The starting design is an 86-residue helical minibinder set against a DUF91 domain-containing protein from Gammaproteobacteria.

Target sequence: MKKIARICWNSNGWITPSGRPGKSSNKDSYEYQNGYGHEEWLLDTTKIIDGYHYGYIQAIGKHRDTYLNQVFDVSLYSINSDTKQRWWLGEIKNLEVVSAEESERVYKQYKKNGWYKEMLSQLNSVGANIEEFKNFVTADIFSVVRYKPEDLNLLDEPQEFSADDPAVTSNYYNLKNKKVEPNLESAKGFKFVAGHTEGKSKAKRSYSDYKKEVSLLHNQLQTALYEELSQHYGADFVATEQSCGSGNRIDLVVEEDSRYSLYEIKTSSSAKSCIREALGQLMEYAFYNDDIRIDKLVIVSPHELKNSDVEYLARIKEKFSLPIEYMAYQGGIPLCLYLNQITTLSEM

Starting design: SEEAKILSAAQSAIYLLMEMVFLGRRDDEIFREIREDVEELFRRVKEVPESVYDEAFEALDSAKEDPKRLKDAVVKLLRQVVELYQ

Backbone model:
Amino acid sequence: MKKIARICWNSNGWITPSGRPGKSSNKDSYEYQNGYGHEEWLLDTTKIIDGYHYGYIQAIGKHRDTYLNQVFDVSLYSINSDTKQRWWLGEIKNLEVVSAEESERVYKQYKKNGWYKEMLSQLNSVGANIEEFKNFVTADIFSVVRYKPEDLNLLDEPQEFSADDPAVTSNYYNLKNKKVEPNLESAKGFKFVAGHTEGKSKAKRSYSDYKKEVSLLHNQLQTALYEELSQHYGADFVATEQSCGSGNRIDLVVEEDSRYSLYEIKTSSSAKSCIREALGQLMEYAFYNDDIRIDKLVIVSPHELKNSDVEYLARIKEKFSLPIEYMAYQGGIPLCLYLNQITTLSEM
Amino acid sequence: SEEAKILSAAQSAIYLLMEMVFLGRRDDEIFREIREDVEELFRRVKEVPESVYDEAFEALDSAKEDPKRLKDAVVKLLRQVVELYQ
Repeated sequence: MKKIARICWNSNGWITPSGRPGKSSNKDSYEYQNGYGHEEWLLDTTKIIDGYHYGYIQAIGKHRDTYLNQVFDVSLYSINSDTKQRWWLGEIKNLEVVSAEESERVYKQYKKNGWYKEMLSQLNSVGANIEEFKNFVTADIFSVVRYKPEDLNLLDEPQEFSADDPAVTSNYYNLKNKKVEPNLESAKGFKFVAGHTEGKSKAKRSYSDYKKEVSLLHNQLQTALYEELSQHYGADFVATEQSCGSGNRIDLVVEEDSRYSLYEIKTSSSAKSCIREALGQLMEYAFYNDDIRIDKLVIVSPHELKNSDVEYLARIKEKFSLPIEYMAYQGGIPLCLYLNQITTLSEM
Repeated sequence: SEEAKILSAAQSAIYLLMEMVFLGRRDDEIFREIREDVEELFRRVKEVPESVYDEAFEALDSAKEDPKRLKDAVVKLLRQVVELYQ
């Protein structure tokens, strides 16, 4: 079973306690009052008993009887409460839930090895409440999980991810099903790094079949848009397949007050791809020969804009003072076209 | 509208699968874009069984190794989504 667990904040790699910084700012929380979280030794793989590292995860410990005898692949993340940033850490594969009886044996072994005293010393060094640790962390809950060190798969560095990421549906310390991977690239912006990275190319297959399917959708959207705009502006003021003077044709043109709005229909797989392809063509059609009094340059595609696309178009319009507009248009596309395309894909 | 957003995500996924199948596209970007569309459908279309979404997400996790599994799982999802509007 693939699971996700939030663990308390720690700035020492979850090998030793790091004190109050970054922990919950709620004055009623255990972490705030006591200056530590029980999870702060979860990744100290220098402590091994019979091939296992034993640790604590609050999401499992609170419901140990529910999870006993189960094995999980657990992805780990943490939230720095001071910055509100969320950090993806990695994964522990084959994580096992430990019984209270086994926890008691582990507790005794930690005391024999001097490791319990080491933990108390570490708590002392960061000003944590040692007496509360002794009282709360009893032998039966000392450890609730175990894993083999080779099953720990940390990222090279913690990676920030968005608070809105669908991988994590709440901030509570409950054990969550992992349905999706977090988008760790979406938090990365542009950063120039000089140098050359060699590109990789791949051979294309079935190119003619792809062109056929794209042409069918394009023609249906063009016909539907023509009919809709003709009803709105009047048929005498709408044209399709008009020469632009460059040797190419404009998908659709609307005349209004001796000015012309040029429409380019794109059926590429995303709004971003449609915008990229349409901008070049519309600029050619509008400006190659400078023969057309332009009102609007309209990008037409079946895709709704994402917020990043909206911001991109706004910046382009502003920086270049171009009358660019975007029309998300599904045009009453027959559901049979979608079903035929789905059937074609299923047969491949 | 809600329907428009659903059909937009479905249309996007159909054409991403066509790029994968007909043009041989196998980069991390196409898999991320397919995942975004499946996630959008998951948030909006509750009528499709969760097991169908689970199959699609599992196939996305192994998409580089088994793109045919990804195609098959997402096709199954898309058919059920589109059929809701017949």

Binder helix 1 supplies most of the interface, running from target E304, past L217 and S269, to Y210 and M348. Helix 4 lies along the target's helical stretch from L335 to S346, helix 2 forms salt bridges with K272 and K306, and helix 3 touches a patch around K179. Throughout, residues numbered up to 86 are the binder's and higher numbers are the target's. All structures and outcomes here come from a predictive model rather than from measurement, so real binding may differ.

Each step modifies the template, meaning the best design so far. Step 1 makes E3R, S8L and Y15L, all in helix 1, and ranks far higher than the start. S8 hydrogen bonds to the backbone of target E304, whereas L8 fits against P302, E304 and A328 through Q330. L15 keeps the tyrosine's contacts with target L217 and S269 but gives up V214 and a hydrogen bond to Q341. R3 only grazes L335, and binder K5 gains a salt bridge with E304. Broader nonpolar packing may help, though no substitution is tested alone. This variant becomes the template.

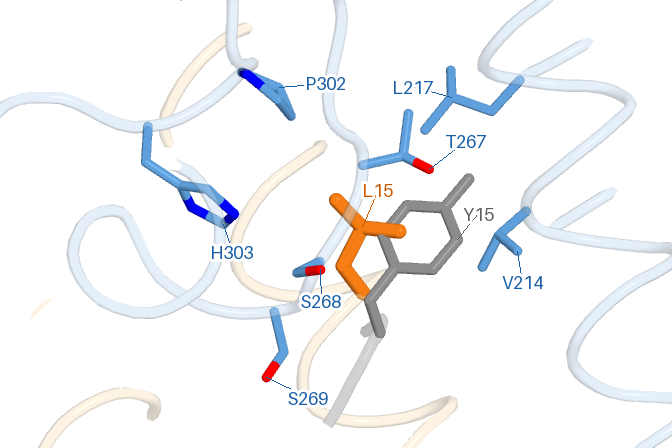
Y15L near target V214, L217 and S269, with the old side chain in gray, the new one in orange and target residues in blue. Throughout, dashed lines are the polar contacts of just the one model drawn; the text counts only contacts that most of the models share.

Step 2, with Q11Y, S12Q and E36Q, is strongly disfavored by the calculation. In the template, Q11 sits among target L217, P302 and Y338 and hydrogen bonds to Q341, S12 bonds to H303, and E36 pairs with K306. The variant cannot be placed reliably, so its contacts are unknown. Larger side chains may crowd the middle of helix 1, and glutamine lacks the charge for a salt bridge.

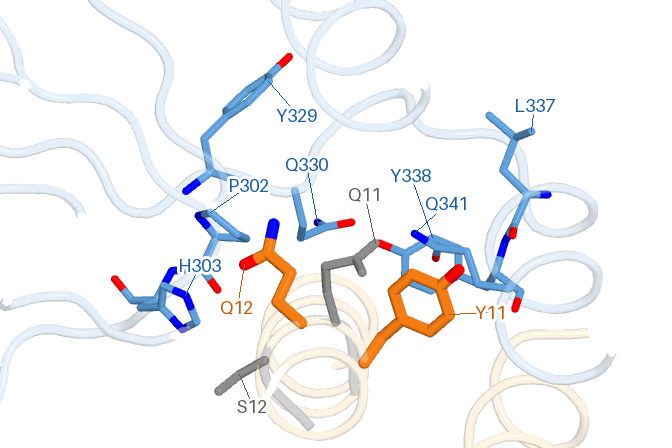
Q11Y and S12Q laid onto the template's pose, near target P302, H303, Y338 and Q341.

L15F, R25E and E36D follow in step 3, which scores far below the template. Beforehand, L15 rests on target L217 and S269, loop residue R25 brushes S269, and E36 reaches K306. The model finds no convincing arrangement afterward. Ring size alone is a doubtful explanation, since the starting design accommodates tyrosine at position 15. The charge reversal or the shorter acid could also contribute.

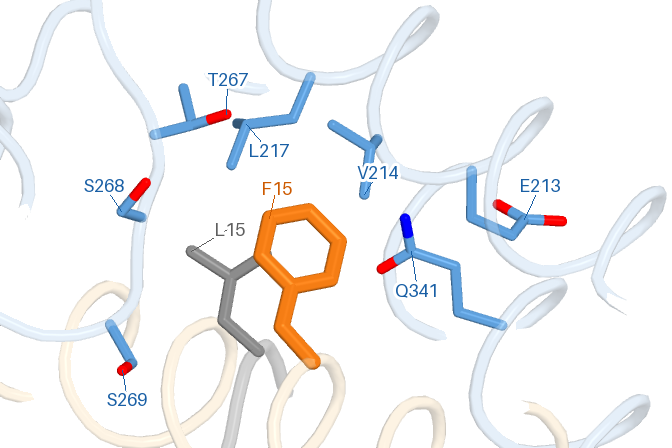
L15F beside target V214, L217, S269 and Q341.

Step 4 combines L8S, Q11M and M18K in helix 1 and ranks about level with the template, which is retained. S8 recovers its backbone hydrogen bond to target E304 but leaves P302, A328 and Y329. M11 stays on P302 and Y338 without the bond to Q341. K18 gives up Y210 while forming a salt bridge with E213 and its own hydrogen bond to Q341. The new polar interactions may offset the lost packing.

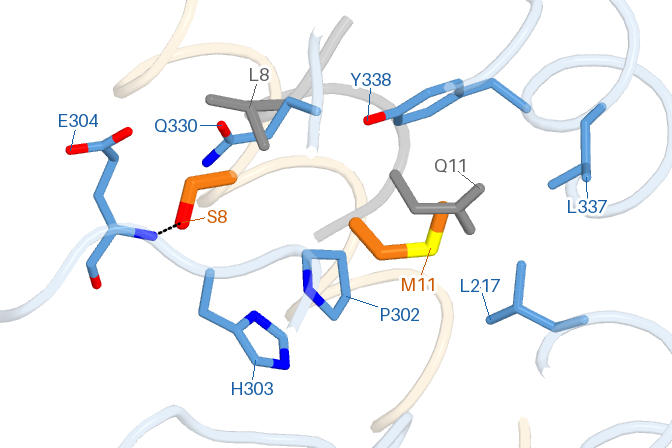
L8S and Q11M among target P302, E304, Q330 and Y338.

In step 5, V82I and Y85F in helix 4 are predicted to strengthen binding. Their partners are unchanged: target Y338, L339 and I342 for position 82, and L335 for position 85. A less polar pair plausibly suits this hydrophobic surface, although the contacts do not reveal the cause. Both are carried forward.

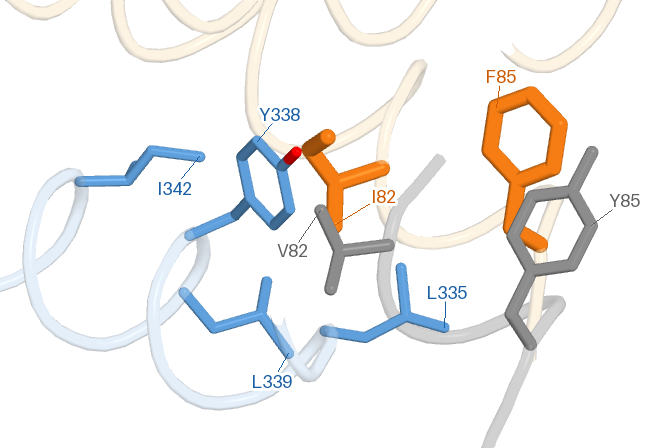
V82I and Y85F against target L335, Y338, L339 and I342.

With L7E, F22L and R32V, the step 6 variant is much less likely to bind, by the model. In the template, L7 touches target Q330 and Y338, F22 lies against D209, Y210 and M348, and R32 has no stable partner. No dependable pose emerges for the variant. Placing a charge beside Y338 or removing the aromatic ring near Y210 could loosen either end of helix 1.

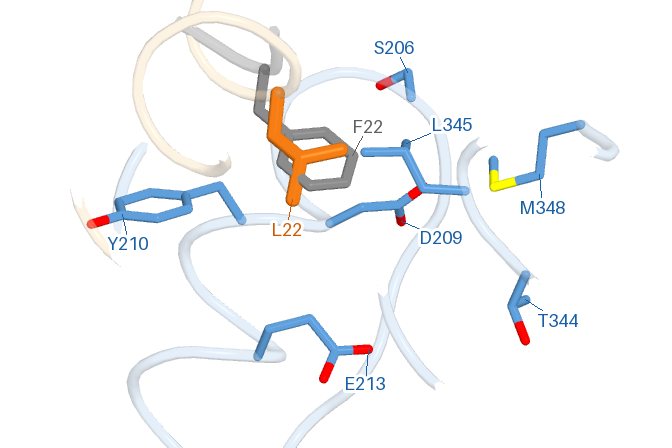
F22L near target D209, Y210 and M348.

Step 7 introduces L7R, K71Y and V75H and ranks far lower than the template. R7 leaves target Y338 and hydrogen bonds to Q330 and the I333 backbone. On helix 4, Y71 meets I342 and M348 in place of the lysine's bonds to the backbone of L345 and S346, while position 75 moves from S346 to bond with L339 and T343. The binder shifts, taking Q11 away from L217, Y338 and Q341. The new hydrogen bonds apparently do not make up for the original seating.

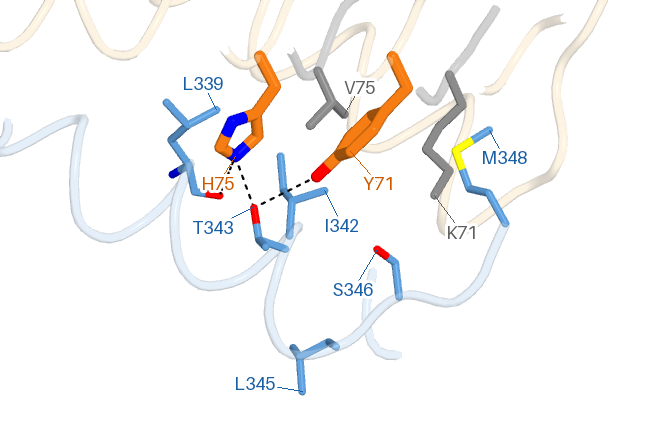
K71Y and V75H with target L339, I342, T343, L345 and S346.

Step 8 brings M18L, E39D and E50I, and the calculation disfavors it. M18 touches target Y210, E213, Q341 and L345, and L18 keeps all but Q341. Positions 39 and 50, in helices 2 and 3, have no lasting target contact before or after. The shorter, branched leucine may fit less well than methionine, though effects within the binder cannot be excluded.

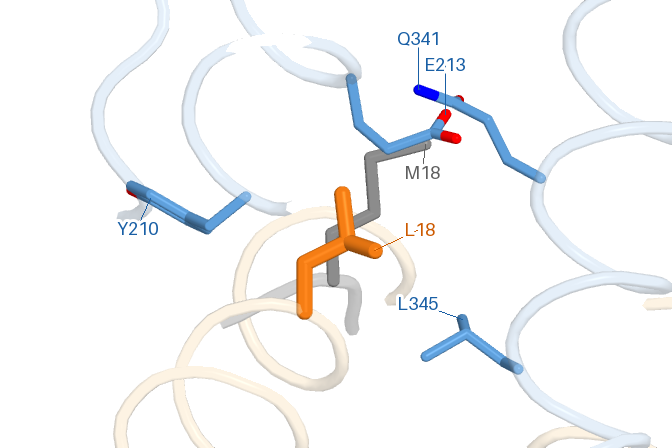
M18L among target Y210, E213, Q341 and L345.

A4Y, L16N and E33S, in step 9, leave predicted binding about the same, and the template stays. Where A4 hardly reaches target Q330, Y4 lies on Y329 and Q330 and bonds to the backbone of A328 and Q330. N16 keeps leucine's contact with S269 and adds a bond to its backbone. In helix 2, S33 loses the salt bridge to K306, so gains and losses may cancel.

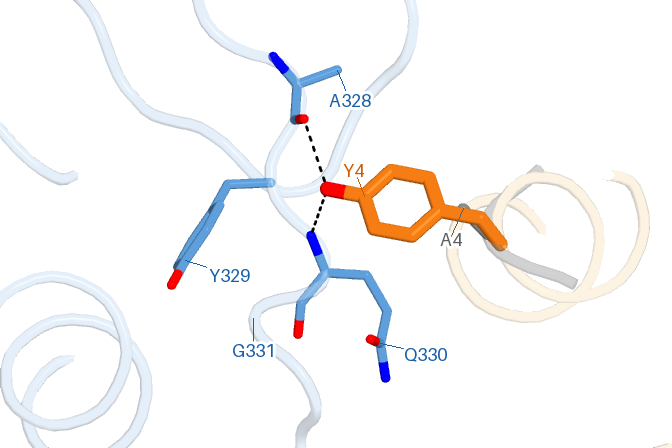
A4Y beside target A328, Y329, Q330 and G331.

Step 10 makes I14R, L15M and E39L and is predicted to weaken binding greatly. In the template, I14 sits against target Q341 and I342, L15 meets L217 and S269, and E39 has no regular partner. The variant's placement is too uncertain to read. A long, charged arginine beside hydrophobic I342 is a plausible cause, but is not tested alone.

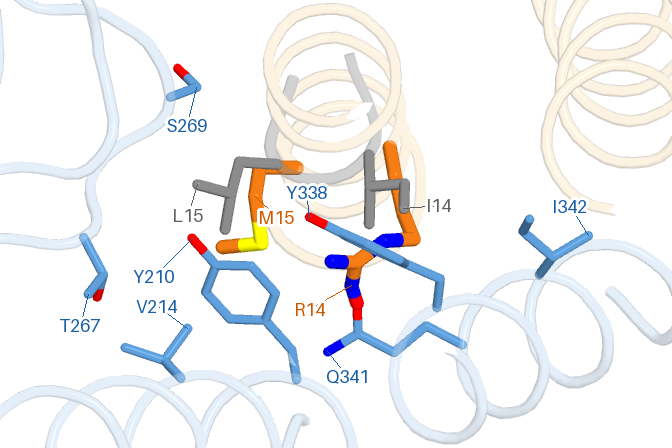
I14R and L15M near target V214, S269, Q341 and I342.

With A10V, D37N and I82V, step 11 scores above the template and replaces it. In helix 1, V10 reaches target Y338, where alanine makes no consistent contact. Position 82 returns to valine, keeping Y338 and L339 but losing I342, and position 37 in helix 2 remains without a partner. Binder S12 also gains a bond to the P302 backbone. The extra nonpolar contact on Y338 may account for the improvement.

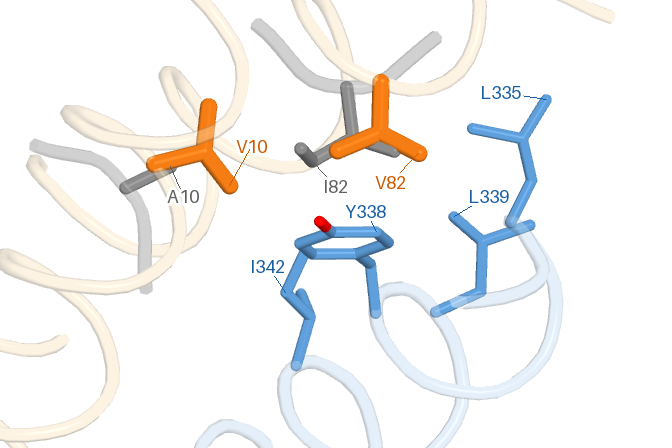
I82V and A10V next to target L335, Y338, L339 and I342.

Step 12 tries A4E, K5R and K64R, a combination favored by the calculation. R5 preserves the lysine's salt bridge with target E304, E4 only skims Q330 where alanine rests on it, and position 64 in helix 3 has no partner either way. Binder V82 gains contact with L335. Arginine may pair better with E304, but these small changes do not clearly explain the result. All three substitutions enter the template.

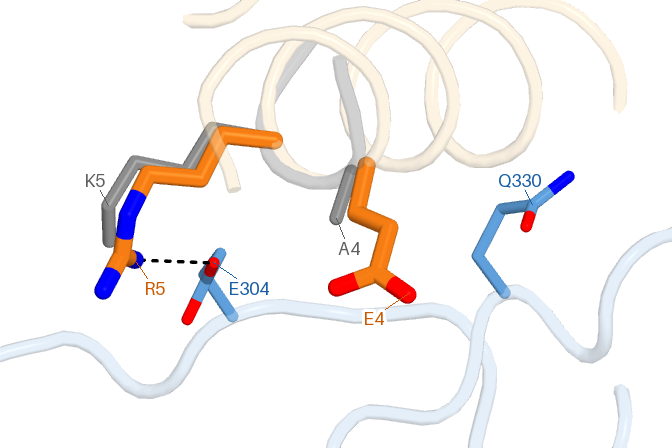
K5R and A4E near target E304 and Q330, with the previous binder laid onto the new pose.

L17Y, E19M and F22Y, all in helix 1, rank far lower in step 13. In the template, L17 touches target L345, E19 hydrogen bonds to Y210 and S269, and F22 lies against D209, Y210, E213 and M348. The model cannot settle on a position for the variant. Methionine cannot replace glutamate's hydrogen bonds, and the tyrosines may be too bulky or polar here.

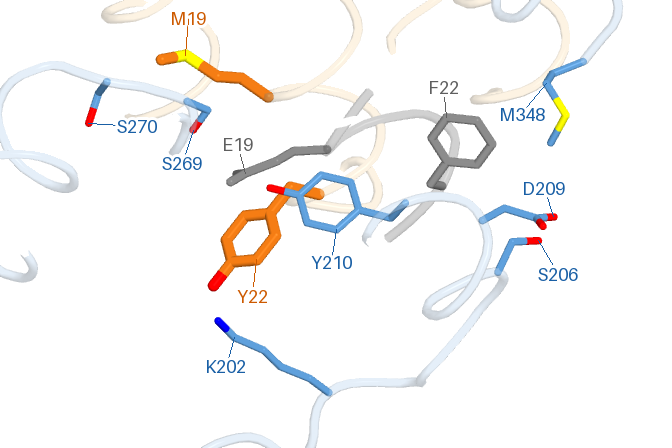
F22Y and E19M laid onto the template's pose, near target D209, Y210, S269 and M348.

Step 14 combines R3K, M18V and E83V and scores far below the template. K3 loses a faint contact with target L335, and position 83 in helix 4 grazes L339 either way. V18 keeps Y210, E213 and L345 but, like L18 earlier, loses Q341, while binder L15 comes away from S269. This again suggests that position 18 needs a long, unbranched side chain.

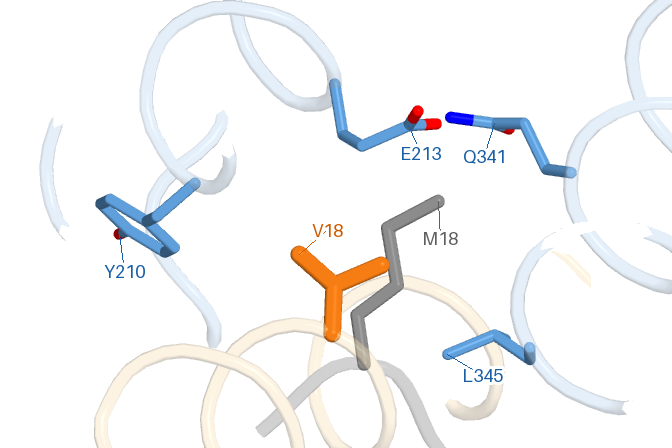
M18V among target Y210, E213, Q341 and L345.

The best design is the template from step 12, which ranks far higher than the start and has a confidently predicted interface. It carries E3R, A4E, K5R, S8L, A10V, Y15L, D37N, K64R and Y85F.

Final design: SERERILLAVQSAILLLMEMVFLGRRDDEIFREIRENVEELFRRVKEVPESVYDEAFEALDSAREDPKRLKDAVVKLLRQVVELFQ

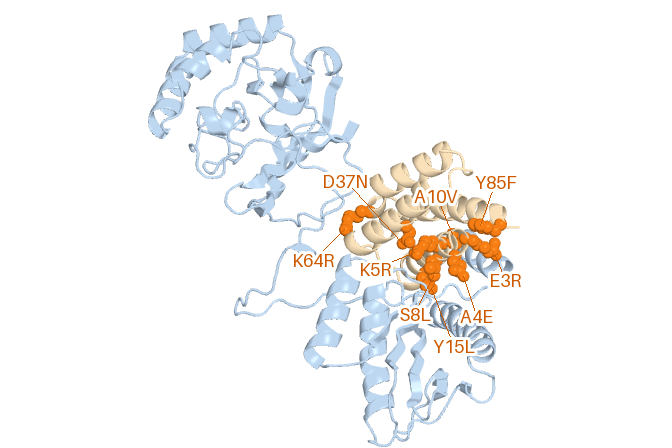
The final complex, with the target in pale blue, the binder in pale orange and side chains that differ from the start as orange spheres.

Against this target, the predictions favor a largely nonpolar face on helix 1: L8 against target P302 and A328 through Q330, L7 and V10 on Y338, I14 on I342, L15 on L217, L17 on L345 and F22 on Y210. Position 18 appears to need enough length to reach Q341, as methionine and lysine do. Helix 4 adds hydrophobic contacts from L78, V82 and F85 along target L335 to I342. The favored polar links are a positive residue at 5 for E304, Q11 to Q341, a small S12 to P302 and H303, E19 to Y210 and S269, K71 to the backbone of L345 and S346, and helix 2 glutamates to K272 and K306.

The predictions disfavor variants with charges at 7 or 14, bulkier residues at 11 and 12 or at 71 and 75, aromatic rings at 15 or 17, short branched residues at 18, or replacements for E19, F22 or E36. Since every step changes several residues together, each of these preferences is an inference.